# Fitting a minibinder to the strands and helices of a response regulator

A binder at this site faces two chemical tasks. The target's β-strands have polar backbone groups that need hydrogen-bond partners once water is displaced, while the side chains on these strands and the nearby helices are largely nonpolar. One surface has to complement both.

The target is a response regulator transcription factor from Pseudomonadota, possibly just one domain of it. All structures and effects on binding here are model predictions, and experiments might show something different.

Target sequence: MRVLIVDDHRIVASGCRALFADDPEIDILEAPDAESGEREFSERHPDICVLDINLPTVSGFELARRLLARDASARIIMFSMNDDPVFAARAIEVGA

Starting minibinder, 78 residues: QTLLNIAVITKDDGDYNVTVARIDPSNPKELVVAPPGKEPIYLAAFPTKDGEGALLVVSADPDKARKKVEEAYAKYNQ

This is the structural model for those sequences.
Amino acid sequence: MRVLIVDDHRIVASGCRALFADDPEIDILEAPDAESGEREFSERHPDICVLDINLPTVSGFELARRLLARDASARIIMFSMNDDPVFAARAIEVGA
Amino acid sequence: QTLLNIAVITKDDGDYNVTVARIDPSNPKELVVAPPGKEPIYLAAFPTKDGEGALLVVSADPDKARKKVEEAYAKYNQ
Repeated sequence: MRVLIVDDHRIVASGCRALFADDPEIDILEAPDAESGEREFSERHPDICVLDINLPTVSGFELARRLLARDASARIIMFSMNDDPVFAARAIEVGA
Repeated sequence: QTLLNIAVITKDDGDYNVTVARIDPSNPKELVVAPPGKEPIYLAAFPTKDGEGALLVVSADPDKARKKVEEAYAKYNQ
């Protein structure tokens, strides 16, 4: 299983790698921004994409739309550490 | 207390499924990421106690996912 993490906070990717270090079936790919994330998605074809909403230039919501436009079968996980009252509505809009 | 918002988006026979959850350090949650006819993927996630990040556990094995969450919780939120 190949997991792409798009996050400019190194703690999320480091945590996943540490938890799965002894699991040869899990391959963790990291991208620090949306552009790198799109490239890794197209080149590596991950099974799951984990997107931080708070990315440097493009929101994780917009990145999710781009990935789903490239491959509608993509499995997208988005997360935010902020108290964001519109998070649910914006996530639902991505899936619309 | 720091909260983690998570949304899971998958496609199921032409429709998108969107699941939204709010997670805190005292209540880790497991979410199933599986459209019909596909291998299920189990997601467990929780924020770190210091609020600087989040830990995400993803596995095709629900027992392995639960075990990894317990290990991560003990390590990062003690």

The binder's first strand pairs with the target's strand from I76 to S80. Its second strand lies against the target's helix from F87 to G95, and its fifth reaches target G15, L19 and F20.

Each design modifies the reference, meaning the best design so far, initially the starting sequence. Target residues are always marked as such; all others belong to the binder.

## Design 1: K11E, Y16Q, E39D and L43K

K11, in strand 1, rests against target A72, and Y16, in strand 2, against target L68 and G95. Loop residue E39 grazes target R75, while L43, in strand 4, meets target I77. Together the substitutions are predicted to diminish binding greatly, and no reliable complex emerges. Making two hydrophobic contacts polar or charged is a plausible cause, though the four effects cannot be separated.

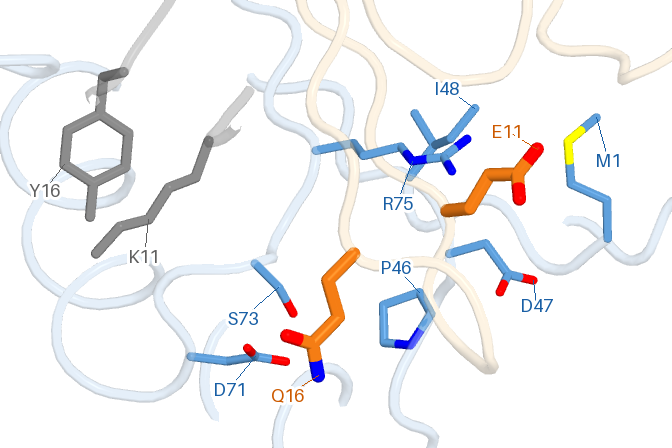
Y16Q and K11E laid onto the reference pose near target D47, I48, S73 and R75, with old side chains gray, new ones orange and target residues blue. Each close-up shows one of several predicted models, with close polar atoms joined by dashes; the text counts only contacts that most of the models share.

## Design 2: I9E

I9 in strand 1 makes a backbone hydrogen bond with target I76 and nestles against target M78 and V94. Glutamate here is expected to hurt badly, leaving the binder's placement uncertain. It could offer the same backbone bond, so the likely problem is burying a carboxylate among nonpolar side chains.

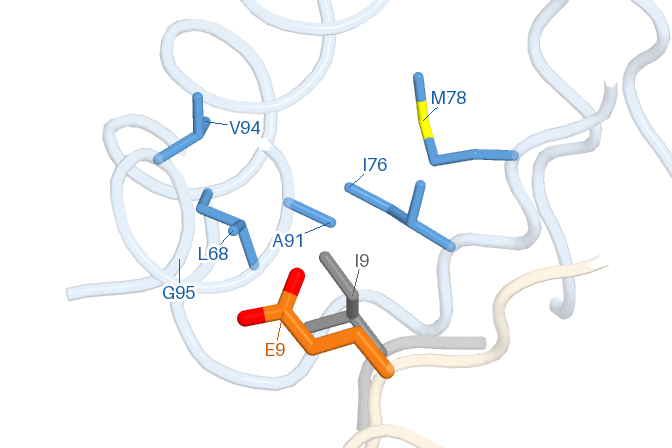
I9E among target I76, M78, A91 and V94.

## Design 3: L4F and N5Y

Early in strand 1, L4 lies against target F79 and M81. N5 pairs with the backbone of target S80, hydrogen-bonds to that of target N82 and touches target F87. The prediction is a steep loss of binding, without a dependable pose. Two rings may crowd this stretch, or the asparagine's polar contact may be missed.

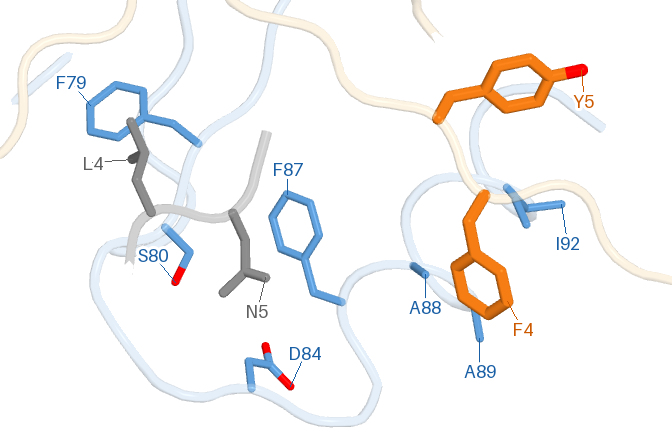
L4F and N5Y laid onto the reference pose near target F79, S80 and F87.

## Design 4: A60K

A60 sits in the loop after strand 5, just brushing target M1. Lysine is predicted to boost binding, and this design becomes the reference. K60 has no persistent target contact in this structure, so the contacts do not explain the gain.

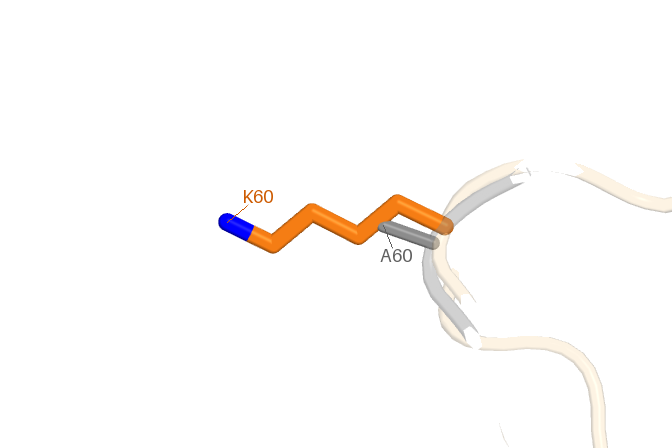
A60K, with no target residue close enough to be drawn.

## Design 5: A7W and Y16N

A7 in strand 1 pairs with the backbone of target M78 and sits against target F87. Y16 covers target L68, A72 and G95. This pair is expected to hurt severely, and no trustworthy pose results. Tryptophan may overfill the space that holds a methyl group, although asparagine also removes a broad contact at position 16.

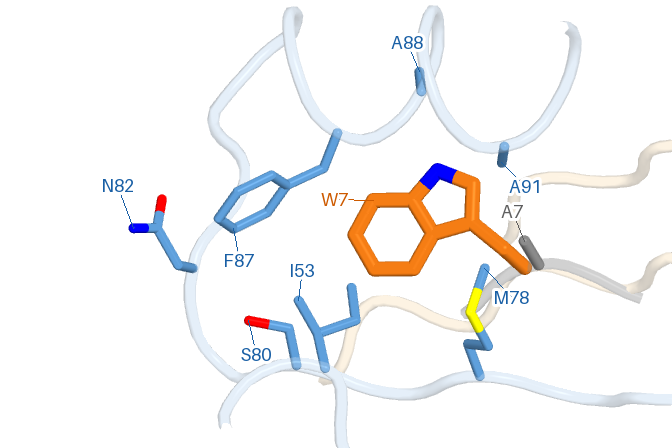
A7W near target M78, F87 and A91.

## Design 6: A54L

A54 in strand 5 makes only glancing contact with target V12 and M81. Leucine is predicted to diminish binding, so alanine stays. The loss comes even though L54 packs against target V12 and F79, and I41 gains contact with target R75. These contacts do not explain it, and they illustrate that more touching need not mean a better fit.

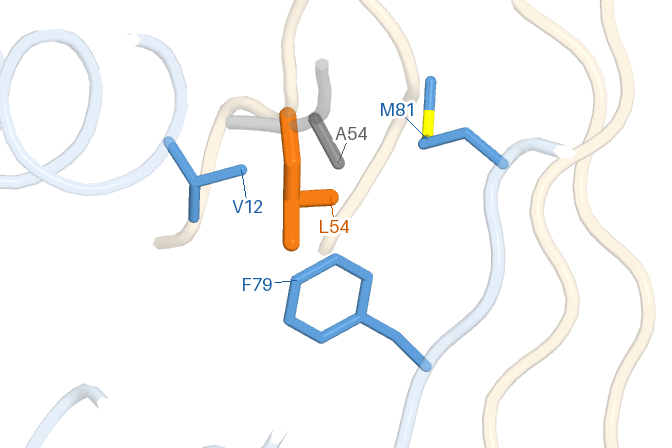
A54L beside target V12, F79 and M81.

## Design 7: E39F

E39 lies in a loop at the fringe of target R75. With phenylalanine, predicted binding falls sharply and the complex is no longer well defined. So faint an original contact hardly accounts for this. Perhaps the loop's shape, or its position near positive charge, suits glutamate better than a ring.

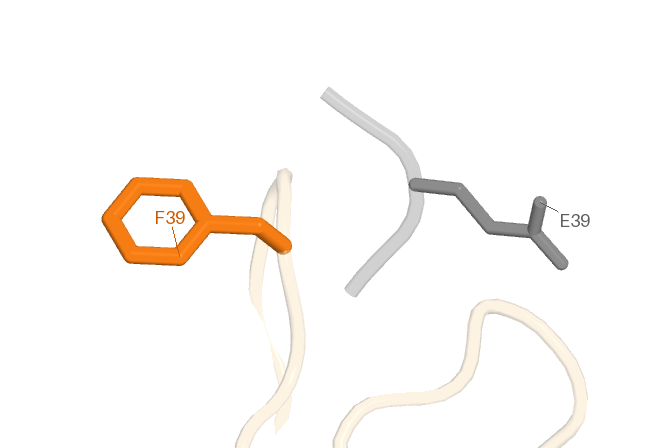
E39F laid onto the reference pose, with no target residue close enough to be drawn.

## Design 8: A7S

This substitution adds a hydroxyl to A7, the strand 1 residue against target M78 and F87. Small as it is, the change is expected to hurt greatly, and the binder finds no convincing placement. The hydroxyl probably lacks a partner in these nonpolar surroundings. Taken with the tryptophan design, this suggests a need for a side chain both small and nonpolar.

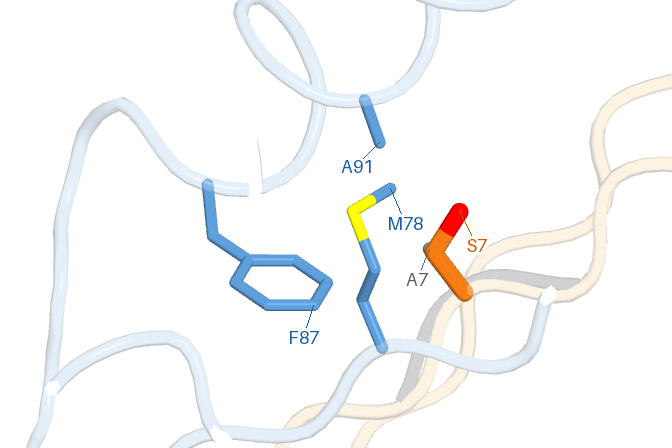
A7S beside target M78, F87 and A91.

## Design 9: P35Q and G53E

Both positions are in loops. P35 has no lasting target contact, and G53 only skims target M81. The pair is predicted to boost binding, and both substitutions pass into the reference.

Q35 hydrogen-bonds to the backbone of target S73 and lies against target S73 and R75, while E53 reaches target I11. Elsewhere, V33 gains target I48, A54 settles against target M81, and the backbone of E39 bonds to target R75. Longer polar side chains plausibly extend the interface while staying partly in water, but neither substitution can be credited alone.

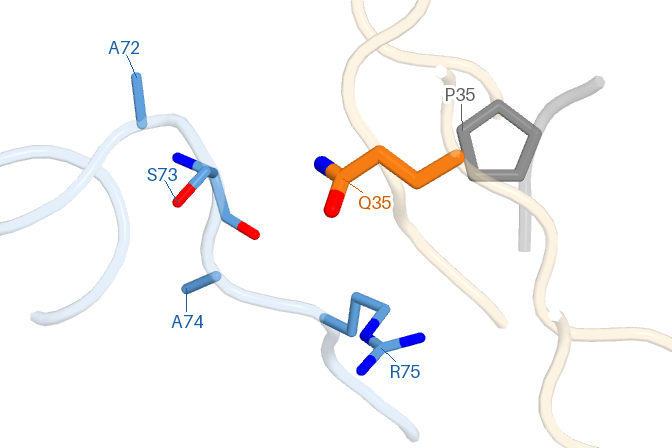
P35Q beside target S73, A74 and R75.

## Design 10: I6V, Y16P, V18T and L55F

I6 in strand 1 lightly touches target I77, M78, F79 and F87. In strand 2, Y16 meets target L68 and G95, and V18 meets target A91 and I92. L55 in strand 5 grazes target G15 and L19. The combination is expected to help, and all four are carried forward.

V6 and T18 keep their predecessors' neighbors. P16 now rests on target G95 and A96, F55 packs against target G15, and K11 loses target A72. A glycine leaves room on a helix surface that a phenyl ring may usefully cover, though the source of the gain is unresolved. Tyrosine at 16 is evidently dispensable in this setting.

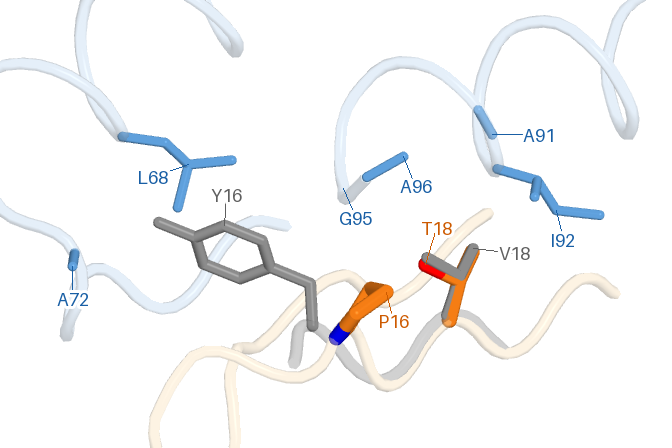
V18T and Y16P near target A91, I92, G95 and A96.

## Design 11: V58L

V58 in strand 5 contacts target M1. Leucine is predicted to diminish binding drastically, with no credible complex. Both residues are hydrophobic, so shape is the likely issue: leucine is longer and lacks the β-branching that suits valine to strands.

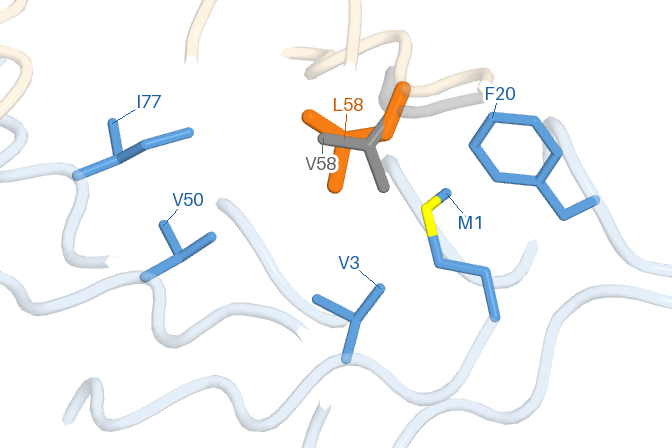
V58L among target M1, V3, F20, V50 and I77.

## Design 12: V6M, I9K, E53G and K60T

V6 remains in light contact with target I77 through F79 and F87. I9 pairs with target I76 and fits against target M78, A91 and V94. In the loops, E53 touches target I11, and K60 now touches target M1. A large loss of binding is predicted, and the pose becomes unreliable. Lysine at 9 is a suspect, since it puts charge where glutamate fared poorly, but the other three substitutions may contribute.

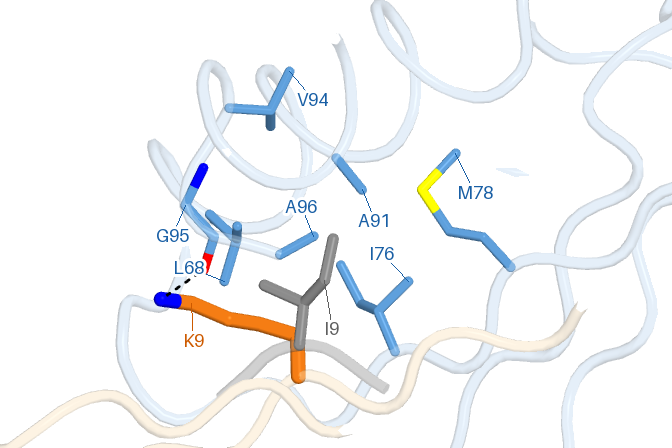
I9K among target I76, M78, A91 and V94.

## Design 13: E39Y

In the present reference, the backbone of E39 hydrogen-bonds to target R75. Tyrosine is expected to hurt heavily, and again no secure pose is found. Any residue could in principle make that backbone bond, so the effect may be indirect. Both aromatic replacements might disturb the loop, and both remove a negative charge near the target's arginine.

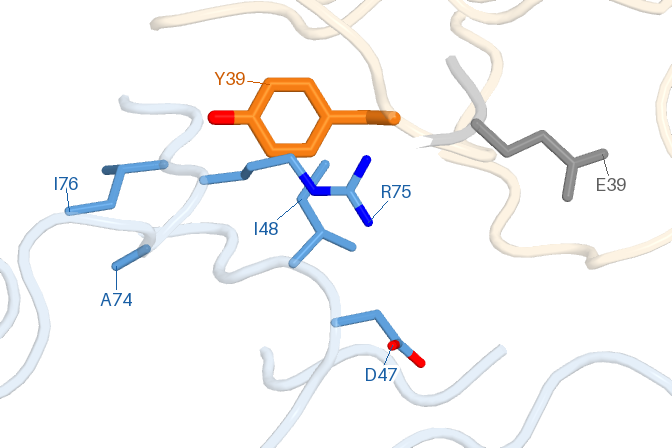
E39Y laid onto the reference pose near target D47, I48 and R75.

## Design 14: L43F

L43 in strand 4 leans on target I77. Phenylalanine is predicted to diminish binding substantially. F43 still reaches target I77, but V57 loses target L19. The larger, rigid ring may shift the binder enough to loosen packing elsewhere.

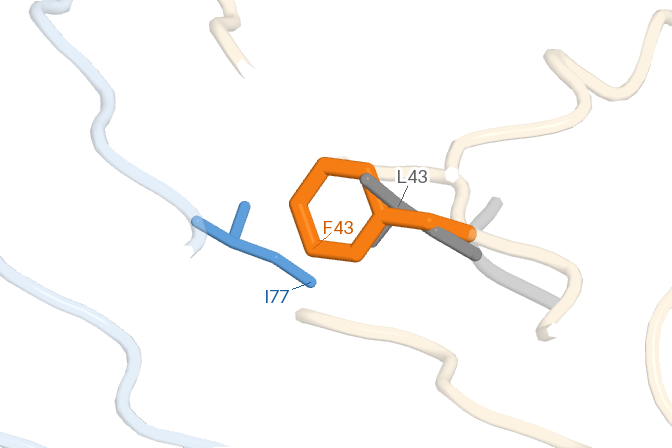
L43F against target I77.

## Design 15: T10V and V58L

T10 in strand 1 lies along target R75, and V58 contacts target M1. Expected binding drops steeply, and the binder cannot be placed with confidence. V58L does this by itself, so the result says little about T10V beyond its failure to compensate.

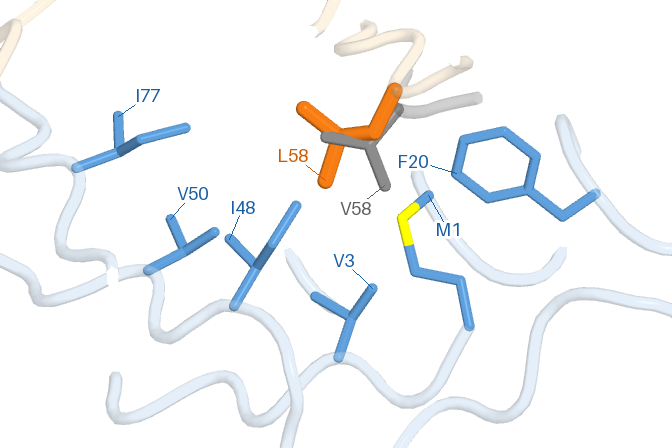
V58L near target M1, F20, I48 and I77.

## Design 16: I41V

I41 in strand 4 spans target M1, I48 and R75. Removing one carbon is expected to hurt a great deal. V41 retains target M1 and I48 but not R75. V33 also loses target I48 and R75, and P16 loses target A96. Isoleucine's extra reach appears to support a whole cluster of contacts.

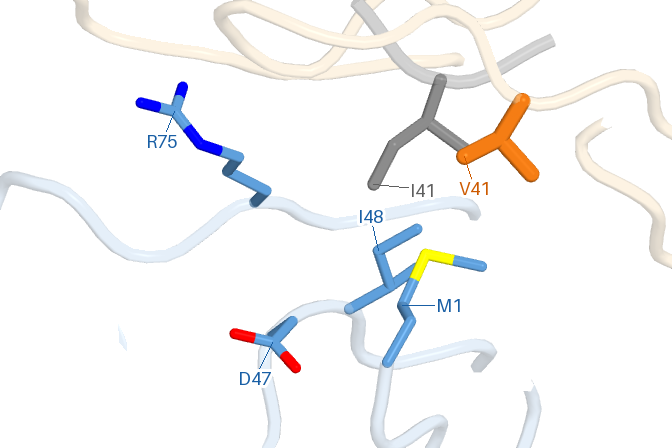
I41V beside target M1, I48 and R75.

## Design 17: T10V and D63E

T10 lies against target R75, whereas D63, in the binder's helix, has no stable target contact. These substitutions are predicted to diminish binding markedly. V10 still touches target R75, and E63 remains unengaged. K11 gains a hydrogen bond to the backbone of target A96, but V33 loses target I48 and I77. Threonine's hydroxyl may suit this polar edge, although D63E could also be responsible.

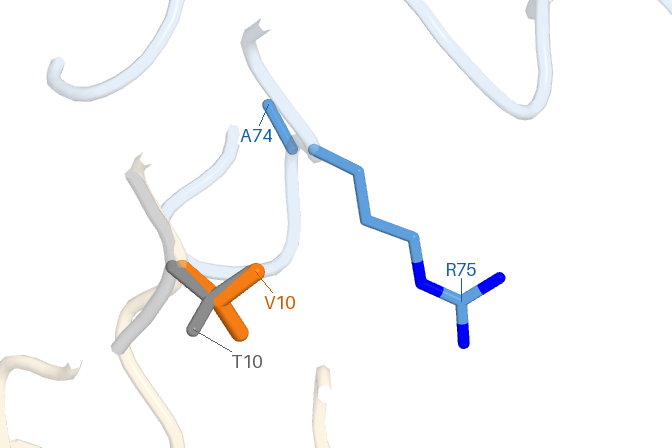
T10V beside target A74 and R75.

## Design 18: L4Q and N5Y

L4 covers target F79 and M81, while N5 bonds to the backbones of target S80 and N82 and touches target F87. The pair is expected to hurt greatly.

Both new residues make backbone bonds with target S80. Q4 touches target M81 through D83, Y5 hydrogen-bonds to target D83, and Q1 and L3 join the interface. However, position 4 gives up target F79, T18 loses target A91, and V33 loses target I48 and R75. The strand's end seems to rearrange at a cost to packing elsewhere. N5Y appears in two poor designs, but never alone.

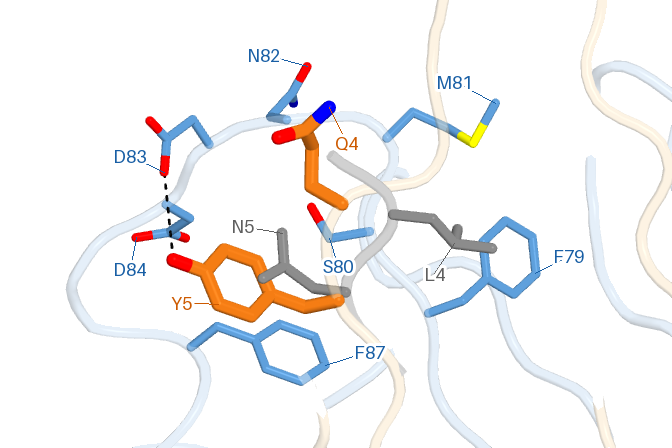
L4Q and N5Y along target F79 to D84 and F87.

## Design 19: V6Y, A7F, V33Y and E52W

V6 brushes target I77 through F79 and F87, and A7 fits against target M78 and F87. V33 in strand 3 meets target I48, R75 and I77, while loop residue E52 grazes target I11. The four aromatic substitutions are predicted to diminish binding severely, yielding no reliable pose. Crowding is likely, and would fit the apparent preference for a small residue at 7, but no single substitution is isolated.

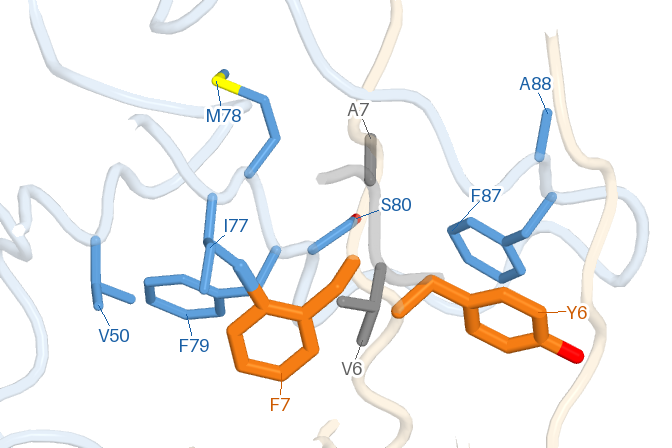
V6Y and A7F near target I77, M78, F79 and F87.

## What this target wants from a binder

The best overall is design 10, which is predicted to bind far better than the start and has a confidently modelled interface. It carries I6V, Y16P, V18T, P35Q, G53E, L55F and A60K.

Final sequence: QTLLNVAVITKDDGDPNTTVARIDPSNPKELVVAQPGKEPIYLAAFPTKDGEEAFLVVSKDPDKARKKVEEAYAKYNQ

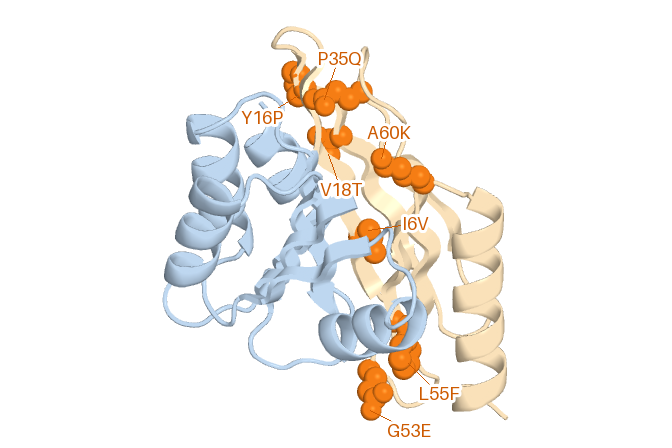
The whole final complex, with the target pale blue, the binder pale orange and side chains that differ from the start as orange spheres.

The predictions favor a paired strand at the center, with N5, A7 and I9 bonding to the backbones of target S80, M78 and I76. Position 7 appears to need a small nonpolar side chain and position 9 a larger hydrophobic one. L4, N5 and T10 are best retained, although their replacements occur only in combinations.

Around that strand, the predictions favor closely sized aliphatic residues: I41 against target M1, I48 and R75, L43 against target I77, A54 against target M81, and V58 against target M1. At the edges they favor keeping E39 and accommodate polar Q35, E53 and K60. P16, T18 and F55 cover the target's helices, with their benefit predicted only as a group that includes V6.

The predictions argue against charge at 9, a hydroxyl at 7, aromatic rings at 39 or 43, enlarging 54 or 58, and shortening 41.